# Nanobody variants against RecF

The target is the DNA replication and repair protein RecF from Pseudoalteromonas atlantica.

Target sequence: MKLDSVQIRNLRNLQHVTFKPSHGVNFILGINGSGKSSILEAIHYLGFGRSFRTSKHKNVIQNEQESFTVFCECLEDSTTQRLGLSRSINDTVSVSINGIKGNKVSDLVSLLPVQIFTPQSSDILLGAPKLRRKYIDWCLFHVEHSFLTCSNAYSRLLKHNNALCRKQQVGYANPQRVYWTDLLAQYGSELTEFRNAMMTRLIPLITSNLAQFLPEFCVEISYYRGWEKGLELNEALTKSADRDYKNGYISVGPHKADVRFKISGKPAQEVLSRGQLRMLVAALQLATTQCLMSYTQKTCIFLLDDVGAELDAAKREVFIDRLLESNTQLFVTAIEEHQLEFIDKYQNKKMFHVEHGQVREES

Starting nanobody, numbered sequentially along the chain: EVQLVESGGGLVQPGRSLTLSCAASGFTFNYKDYSWYRQAPGKQRELVAFIYRDSTFMADSVKGRFTISRDNAKNSIYLQMNSLRPEDTALYYCAAETIDWDFQELSMDYWGQGTQVTVSS

A model of the two together, with the target as the first chain:
């Protein structure tokens, strides 16, 4: 779906903002502190149910307000959808889909595939394996309808199995240990099959994008499933059982998985400069956008926060062009108009100016 | 205020049935997912069942005898307990849990005070 209108209430310095974005590219100009990143945060909240800037929802609510609300109208196959999310200080969450309340956040976010590129996006490569798992799983969430149920079941079973591993679980005394471990292995194996299939789809797309963004490097991409080759997951869990009960957690499985990027046998983050790492991230996020379009025909909403700071001008233009070719609705923030010198070539565009939490469309 | 209130416990003979209820208030019912736990005297709290959307999961000791369900219109969760045994004697707790769609770690947000089930002749 593409956004036709957005309404934001009581989100940071945005008291009441309404605007009608282009289905193509939307440029959002303003000085730091004006509210331009808060506009991206509002759209991100519709697509993720949380902020990219803070884990504390109280920090997103405007001072002296009890809640914030983000509301949008979207077009899908000539049908207008009305989507809303509200979150209060007391952590009450309300999701509305076409006037119907009581929906899960996952029902809302499944309708609005959103990706974000920020100066901190290199953390997907520099950070913990969890961030690389989230990269794959975002694509699976939007492409594979059975994935969420499988992933959530695995997470609950993992928490339960970790509790059985703690010292208060008198060693091997729990008669249900084998049952819960076998059930964990069942869902863990299914989760791994989803991820293997997704990596098979993504690697060719990433590789093709890297030929354009980093032609001087050959990046080897592999998926580590989280346990020893040649074993079924139930065998691996049995093999690690004594260590797991001593340490108090399950040490093998898809929760230990990783995506590995290597250049000449070395981790890519040890070889690439910060600017080159951003090109690798751009190639990764373009690949998930391409995968989404190819398998679902869904529109991705893509948020580019402060893109001028971290990409050279030629690569920035190529990245935007490739995103637009994938039927993407773009929202790009910048401080100064000269950072957007290439925009005249885009016919389907709008310019917005943000000042003191107010949004004005340029005529 | 967030509350989970269990009811339906009592004293029953072996082989009989009980239905436990858990009424949820003070938060958006469908934002959370729900579980039943139990704790027998001198033992650790154990998972009995959990429900996520249409998927249900049962502990082996109660599989085929207990059923978990939810009623979104009544903001309520149920545990149907059939063919009760003396080893089912415990304090039964309802819990509200959160798993975000983006696969963050499961958190146990809220617990009820529990309802006692005693199975004896």
């Amino acid at each position: 779906m593409k956004l036709d209108s957005v309404q934001i209430r009581n989100l940071r310095n945005l008291q009441h903002v309404t605007f009608k974005p282009s289905h193509g590219v939307n440029f959002i100009l303003g000085i730091n502190g004006s509210g331009k990143s808060s506009i991206l945060e509002a759209i991100h909240y519709l697509g993720f149910g949380r902020s990219f800037r803070t884990s504390k929802h109280k920090n997103v609510i405007q001072n002296e307000q009890e809640s914030f609300t983000v509301f949008c109208e979207c077009l899908e196959d000539s049908t207008t959808q009305r989507l809303g999310l509200s979150r209060s200080i007391n952590d009450t969450v309300s999701v509305s889909i076409n006037g119907i309340k009581g929906n899960k956040v996952s029902d809302l976010v499944s309708l609005l595939p959103v990706q974000i590129f920020t100066p901190q996006s290199s953390d997907i490569l520099l950070g913990a394996p969890k961030l690389r798992r989230k990269y794959i799983d975002w694509c699976l969430f939007h492409v594979e309808h059975s994935f969420l149920t499988c992933s959530n079941a695995y997470s609950r079973l993992l928490k339960h199995n970790n509790a059985l591993c703690r010292k208060q679980q008198v060693g091997y005394a729990n008669p249900q240990r084998v049952y819960w471990t076998d059930l964990l292995a069942q869902y863990g194996s299914e989760l791994t099959e989803f991820r293997n299939a997704m990596m098979t789809r993504l690697i060719p797309l990433i590789t093709s994008n890297l030929a354009q963004f980093l032609p001087e490097f050959c990046v080897e991409i592999s998926y580590y499933r989280g346990w020893e080759k040649g074993l079924e997951l139930n065998e691996a869990l049995t093999k690690s059982a004594d260590r797991d009960y001593k340490n108090g957690y399950i040490s093998v499985g898809p929760h230990k998985a990783d995506v590995r990027f290597k250049i000449s046998g070395k981790p890519a983050q040890e070889v690439l400069s910060r600017g080159q790492l951003r090109m690798l991230v751009a190639a990764l996020q373009l690949a998930t956008t391409q995968c989404l379009m190819s398998y679902t025909q869904k529109t991705c909403i893509f948020l580019l926060d402060d893109v001028g700071a971290e990409l050279d001008a030629a690569k920035r233009e190529v990245f935007i062009d490739r995103l637009l070719e994938s039927n993407t609705q773009l929202f790009v923030t910048a401080i100064e108009e000269h950072q957007l010198e290439f925009i005249d070539k885009y016919q389907n565009k709008k310019m917005f100016h943000v000042e003191h939490g107010q949004v004005r469309e340029e005529s | 205020e967030v509350q989970l209130v269990e009811s339906g416990g009592g004293l029953v003979q072996p082989g009989r049935s009980l239905t436990l209820s858990c009424a949820a208030s003070g938060f958006t019912f469908n934002y959370k997912d729900y579980s039943w736990y139990r704790q027998a005297p001198g033992k650790q709290r154990e998972l009995v069942a959990f429900i996520y959307r249409d998927s249900t999961f049962m502990a082996d000791s109660v599989k085929g005898r207990f059923t978990i369900s939810r009623d979104n219109a009544k903001n309520s969760i149920y545990l149907q307990m059939n063919s009760l045994r003396p080893e089912d004697t415990a304090l039964y707790y309802c819990a509200a849990e959160t798993i975000d769609w983006d696969f963050q770690e499961l958190s146990m947000d809220y617990w009820g005070q529990g309802t006692q089930v005693t199975v004896s002749s």

All structures and outcomes here are computed predictions, plausible but untested by experiment.

## The CDR3 loop

What does F to N at position 103 do to the starting binder?

Predicted binding is essentially unchanged, so the starting design remains the parent, the best design so far. Binder F103 lies against target D137, F147, L148 and S151, whereas N103 hydrogen-bonds to target S151 and S155. The new polar contacts may roughly repay the lost packing.

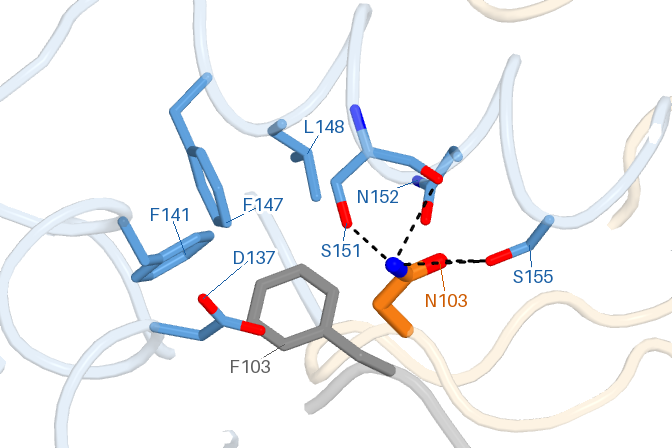
F to N at binder position 103, with the old side chain gray, the new one orange, and target residues including F147, S151 and S155 blue. Here and below, any dashes link polar atoms that lie close in one sampled model; some don't hold up in repeat predictions, and the text doesn't count them.

How does S to Y at binder position 107 fare?

The variant ranks level with the parent and is not kept. Neither side chain holds a steady contact with RecF, which probably explains why the added ring matters so little.

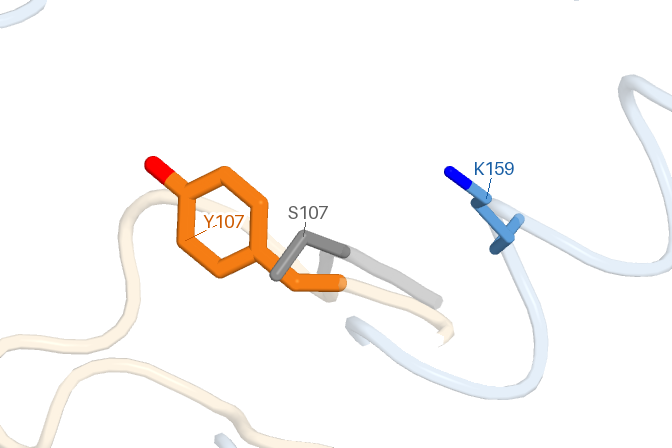
S to Y at binder position 107, shown with target K159.

What about F to V at binder position 103?

Predicted binding is reduced, and the parent stays. Valine removes the ring that rests against target F147 and L148, but the variant cannot be placed reliably on RecF, so its own contacts are unknown.

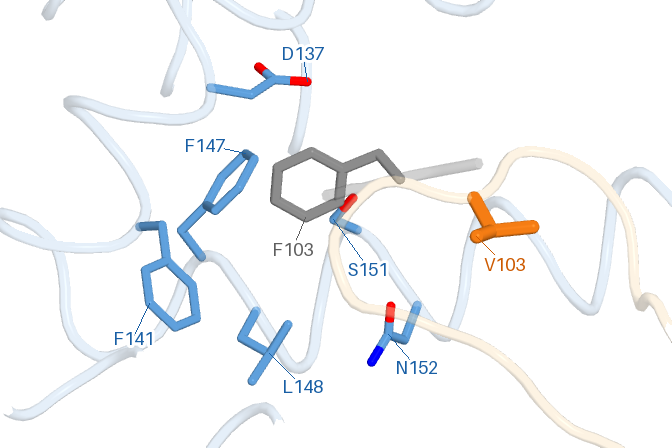
F to V at binder position 103, with target D137, F147, L148 and S151.

And F to T at the same position?

This variant ranks far higher and becomes the parent. T103 trades the phenylalanine's partners for target K130 and K134. Elsewhere, binder D100 gains a salt bridge to target R50, and binder Y37 a hydrogen bond to target R156, suggesting that the interface settles differently. Since valine is similar in shape yet ranks lower, the hydroxyl may matter, though the contacts do not show how.

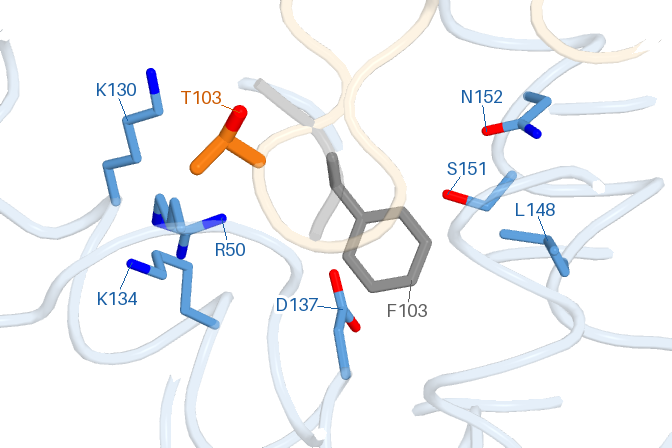
F to T at binder position 103, with target R50, K130, K134 and L148.

Does L to T at binder position 106 make a difference?

Predicted binding stays about the same, and leucine is retained. L106 touches target S155, R156 and K159, while the smaller, more polar threonine reaches only K159. The leucine's wider contact apparently brings little net benefit.

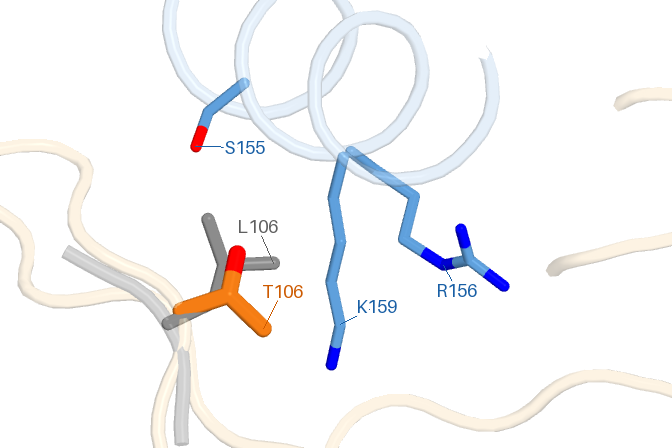
L to T at binder position 106, beside target S155, R156 and K159.

Where does L to A at binder position 106 rank?

It ranks alongside the parent, which is kept. Of the leucine's three target partners, alanine retains only R156, again suggesting that this position does not need a long side chain.

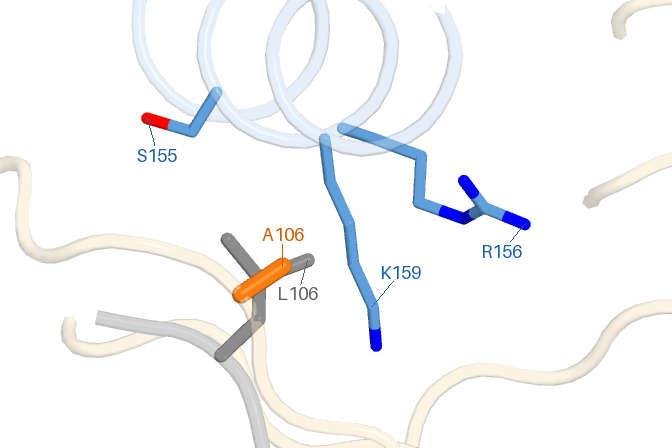
L to A at binder position 106, beside target S155, R156 and K159.

What follows from E to Q at binder position 97?

Predicted binding is greatly reduced, and the substitution is dropped. In the parent, E97 forms salt bridges with target R156 and K159, while the variant yields no dependable model of the complex. Glutamine is about as large as glutamate but neutral, so the negative charge is probably what suits this basic patch.

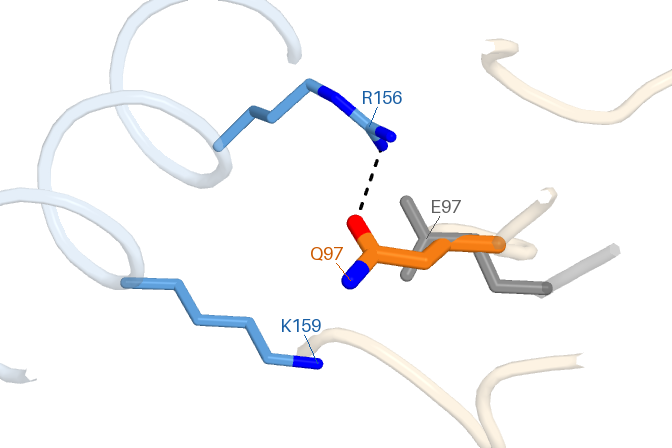
E to Q at binder position 97, with target R156 and K159.

How does L to V at binder position 106 compare?

It ranks higher and is carried forward with T103. Valine keeps the contacts with target S155, R156 and K159, and its backbone adds a hydrogen bond to K159, which binder M108 now touches too. A compact hydrophobic branch may let the loop sit closer to this helix than leucine does, while covering more of it than alanine or threonine.

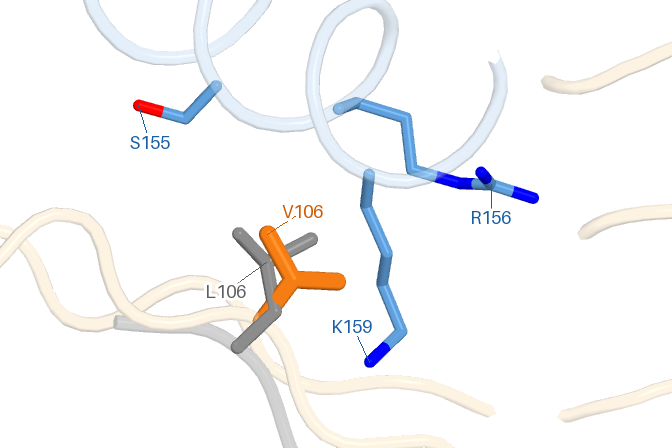
L to V at binder position 106, beside target S155, R156 and K159.

What is the effect of W to S at binder position 101?

The variant ranks far lower, so tryptophan stays. W101 nestles against target F48, S106, V109 and F141 and hydrogen-bonds to the F48 backbone. With serine, no reliable bound arrangement emerges. Losing the ring from this largely hydrophobic patch is a likely contributor.

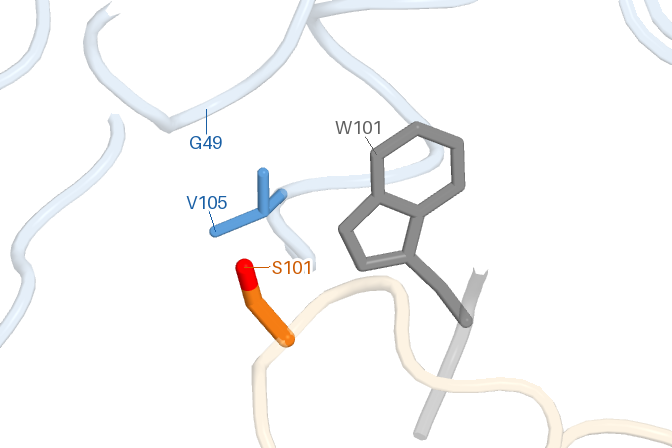
W to S at binder position 101, with the parent overlaid on the variant's pose and target G49 and V105 drawn.

## CDR2 and the tip of CDR3

What happens with R to W at binder position 53?

Predicted binding is slightly reduced, leaving the parent in place. R53 lies along target K104, hydrogen-bonds to target S106 and forms a salt bridge with target D107. Tryptophan touches K104 and D107 but makes neither polar bond, and its bulk may be awkward on this charged surface.

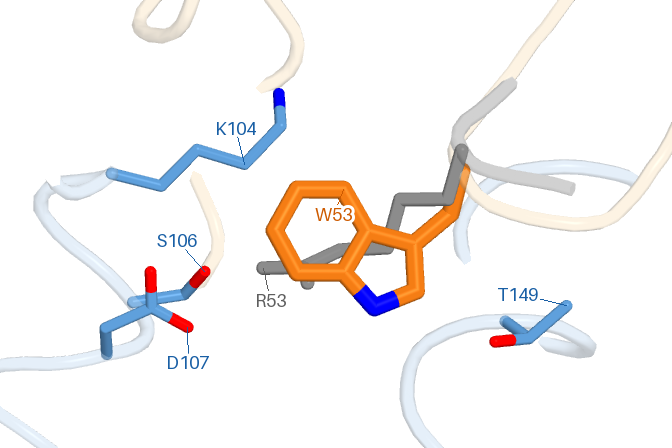
R to W at binder position 53, with target K104, S106 and D107.

And with R to G at that position?

Predicted binding is slightly improved, making this variant the parent. Glycine also gives up the arginine's bonds and only grazes target K104. Elsewhere, binder Y31 and Q104 gain hydrogen bonds to the backbones of target N103 and N152, respectively. Shedding a large side chain may help other parts of the binder settle, just outweighing the loss.

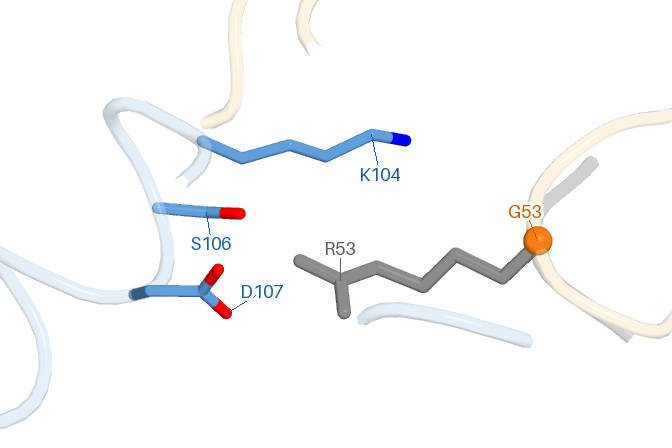
R to G at binder position 53, with target K104, S106 and D107.

How does the binder respond to W to I at position 101?

The variant ranks lower and is set aside. Isoleucine contacts target R50 in place of F48, V109 and F141, and its side chain cannot donate the hydrogen bond to the F48 backbone. Hydrophobic character alone seems insufficient here.

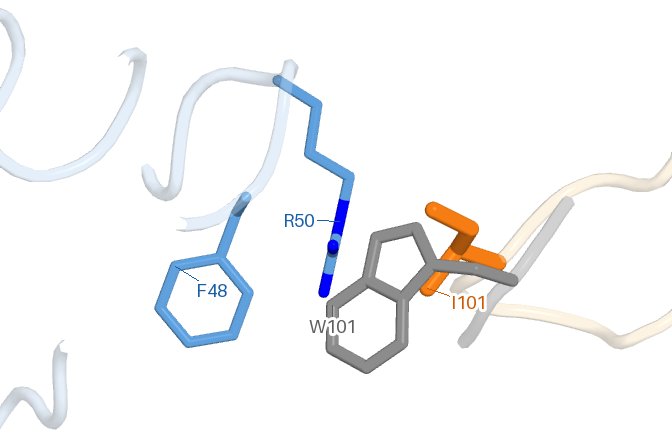
W to I at binder position 101, with the parent overlaid on the variant's pose and target F48 and R50 drawn.

What does Y to V at binder position 52 change?

Predicted binding is improved, and the variant becomes the parent. Y52 touches only target N152, whereas V52 touches both N152 and R156. Nearby, binder F50 gains contact with target W180, and binder F57 with target L157. The smaller residue plausibly lets these aromatic neighbours fit more snugly against the target's helices.

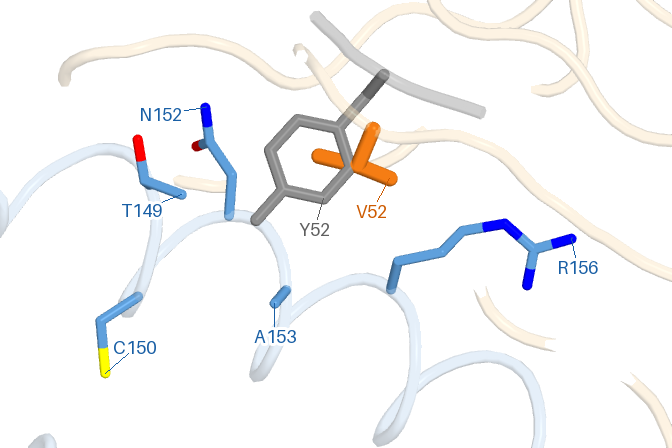
Y to V at binder position 52, with target N152, A153 and R156.

How does W to A at binder position 101 fare?

It ranks slightly lower and is not adopted. Alanine merely brushes target R50, losing the tryptophan's hydrophobic contacts and hydrogen bond. Binder D102 gains contacts with target R50 and K134, which may soften the loss. The parents differ, however, and the contacts do not fully explain why alanine costs less than serine or isoleucine.

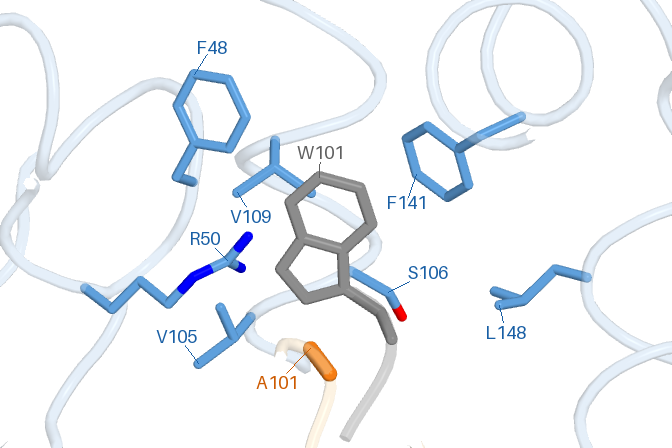
W to A at binder position 101, with target F48, R50, V109 and F141.

## The whole interface

Which design ranks highest overall?

It combines Y to V at position 52, R to G at position 53, F to T at position 103 and L to V at position 106. It ranks far higher than the start, and its interface is predicted with confidence.

Its sequence is: EVQLVESGGGLVQPGRSLTLSCAASGFTFNYKDYSWYRQAPGKQRELVAFIVGDSTFMADSVKGRFTISRDNAKNSIYLQMNSLRPEDTALYYCAAETIDWDTQEVSMDYWGQGTQVTVSS

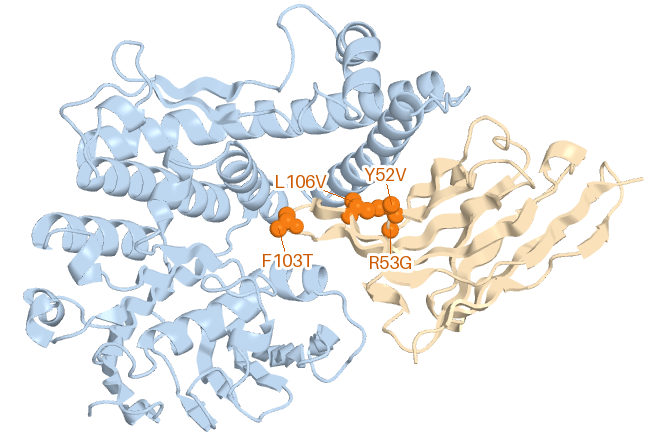
The final complex, with RecF pale blue, the binder pale orange and the side chains that differ from the start as orange spheres.

What does RecF want from a binder?

The predictions favor a negative charge at binder position 97, facing target R156, and tryptophan at 101, against target F48, V109 and F141. Binder L47, F50 and F57 add packing around target L157 and W180, and binder D102 pairs with target R50 and K134, although no variant tests these positions.

Around these contacts, the predictions favor compact binder residues: threonine at 103 most strongly, valine at 52 and 106, and glycine at 53 by a small margin. They argue against neutralizing E97, shrinking W101, placing valine at 103 or, more mildly, putting tryptophan at 53.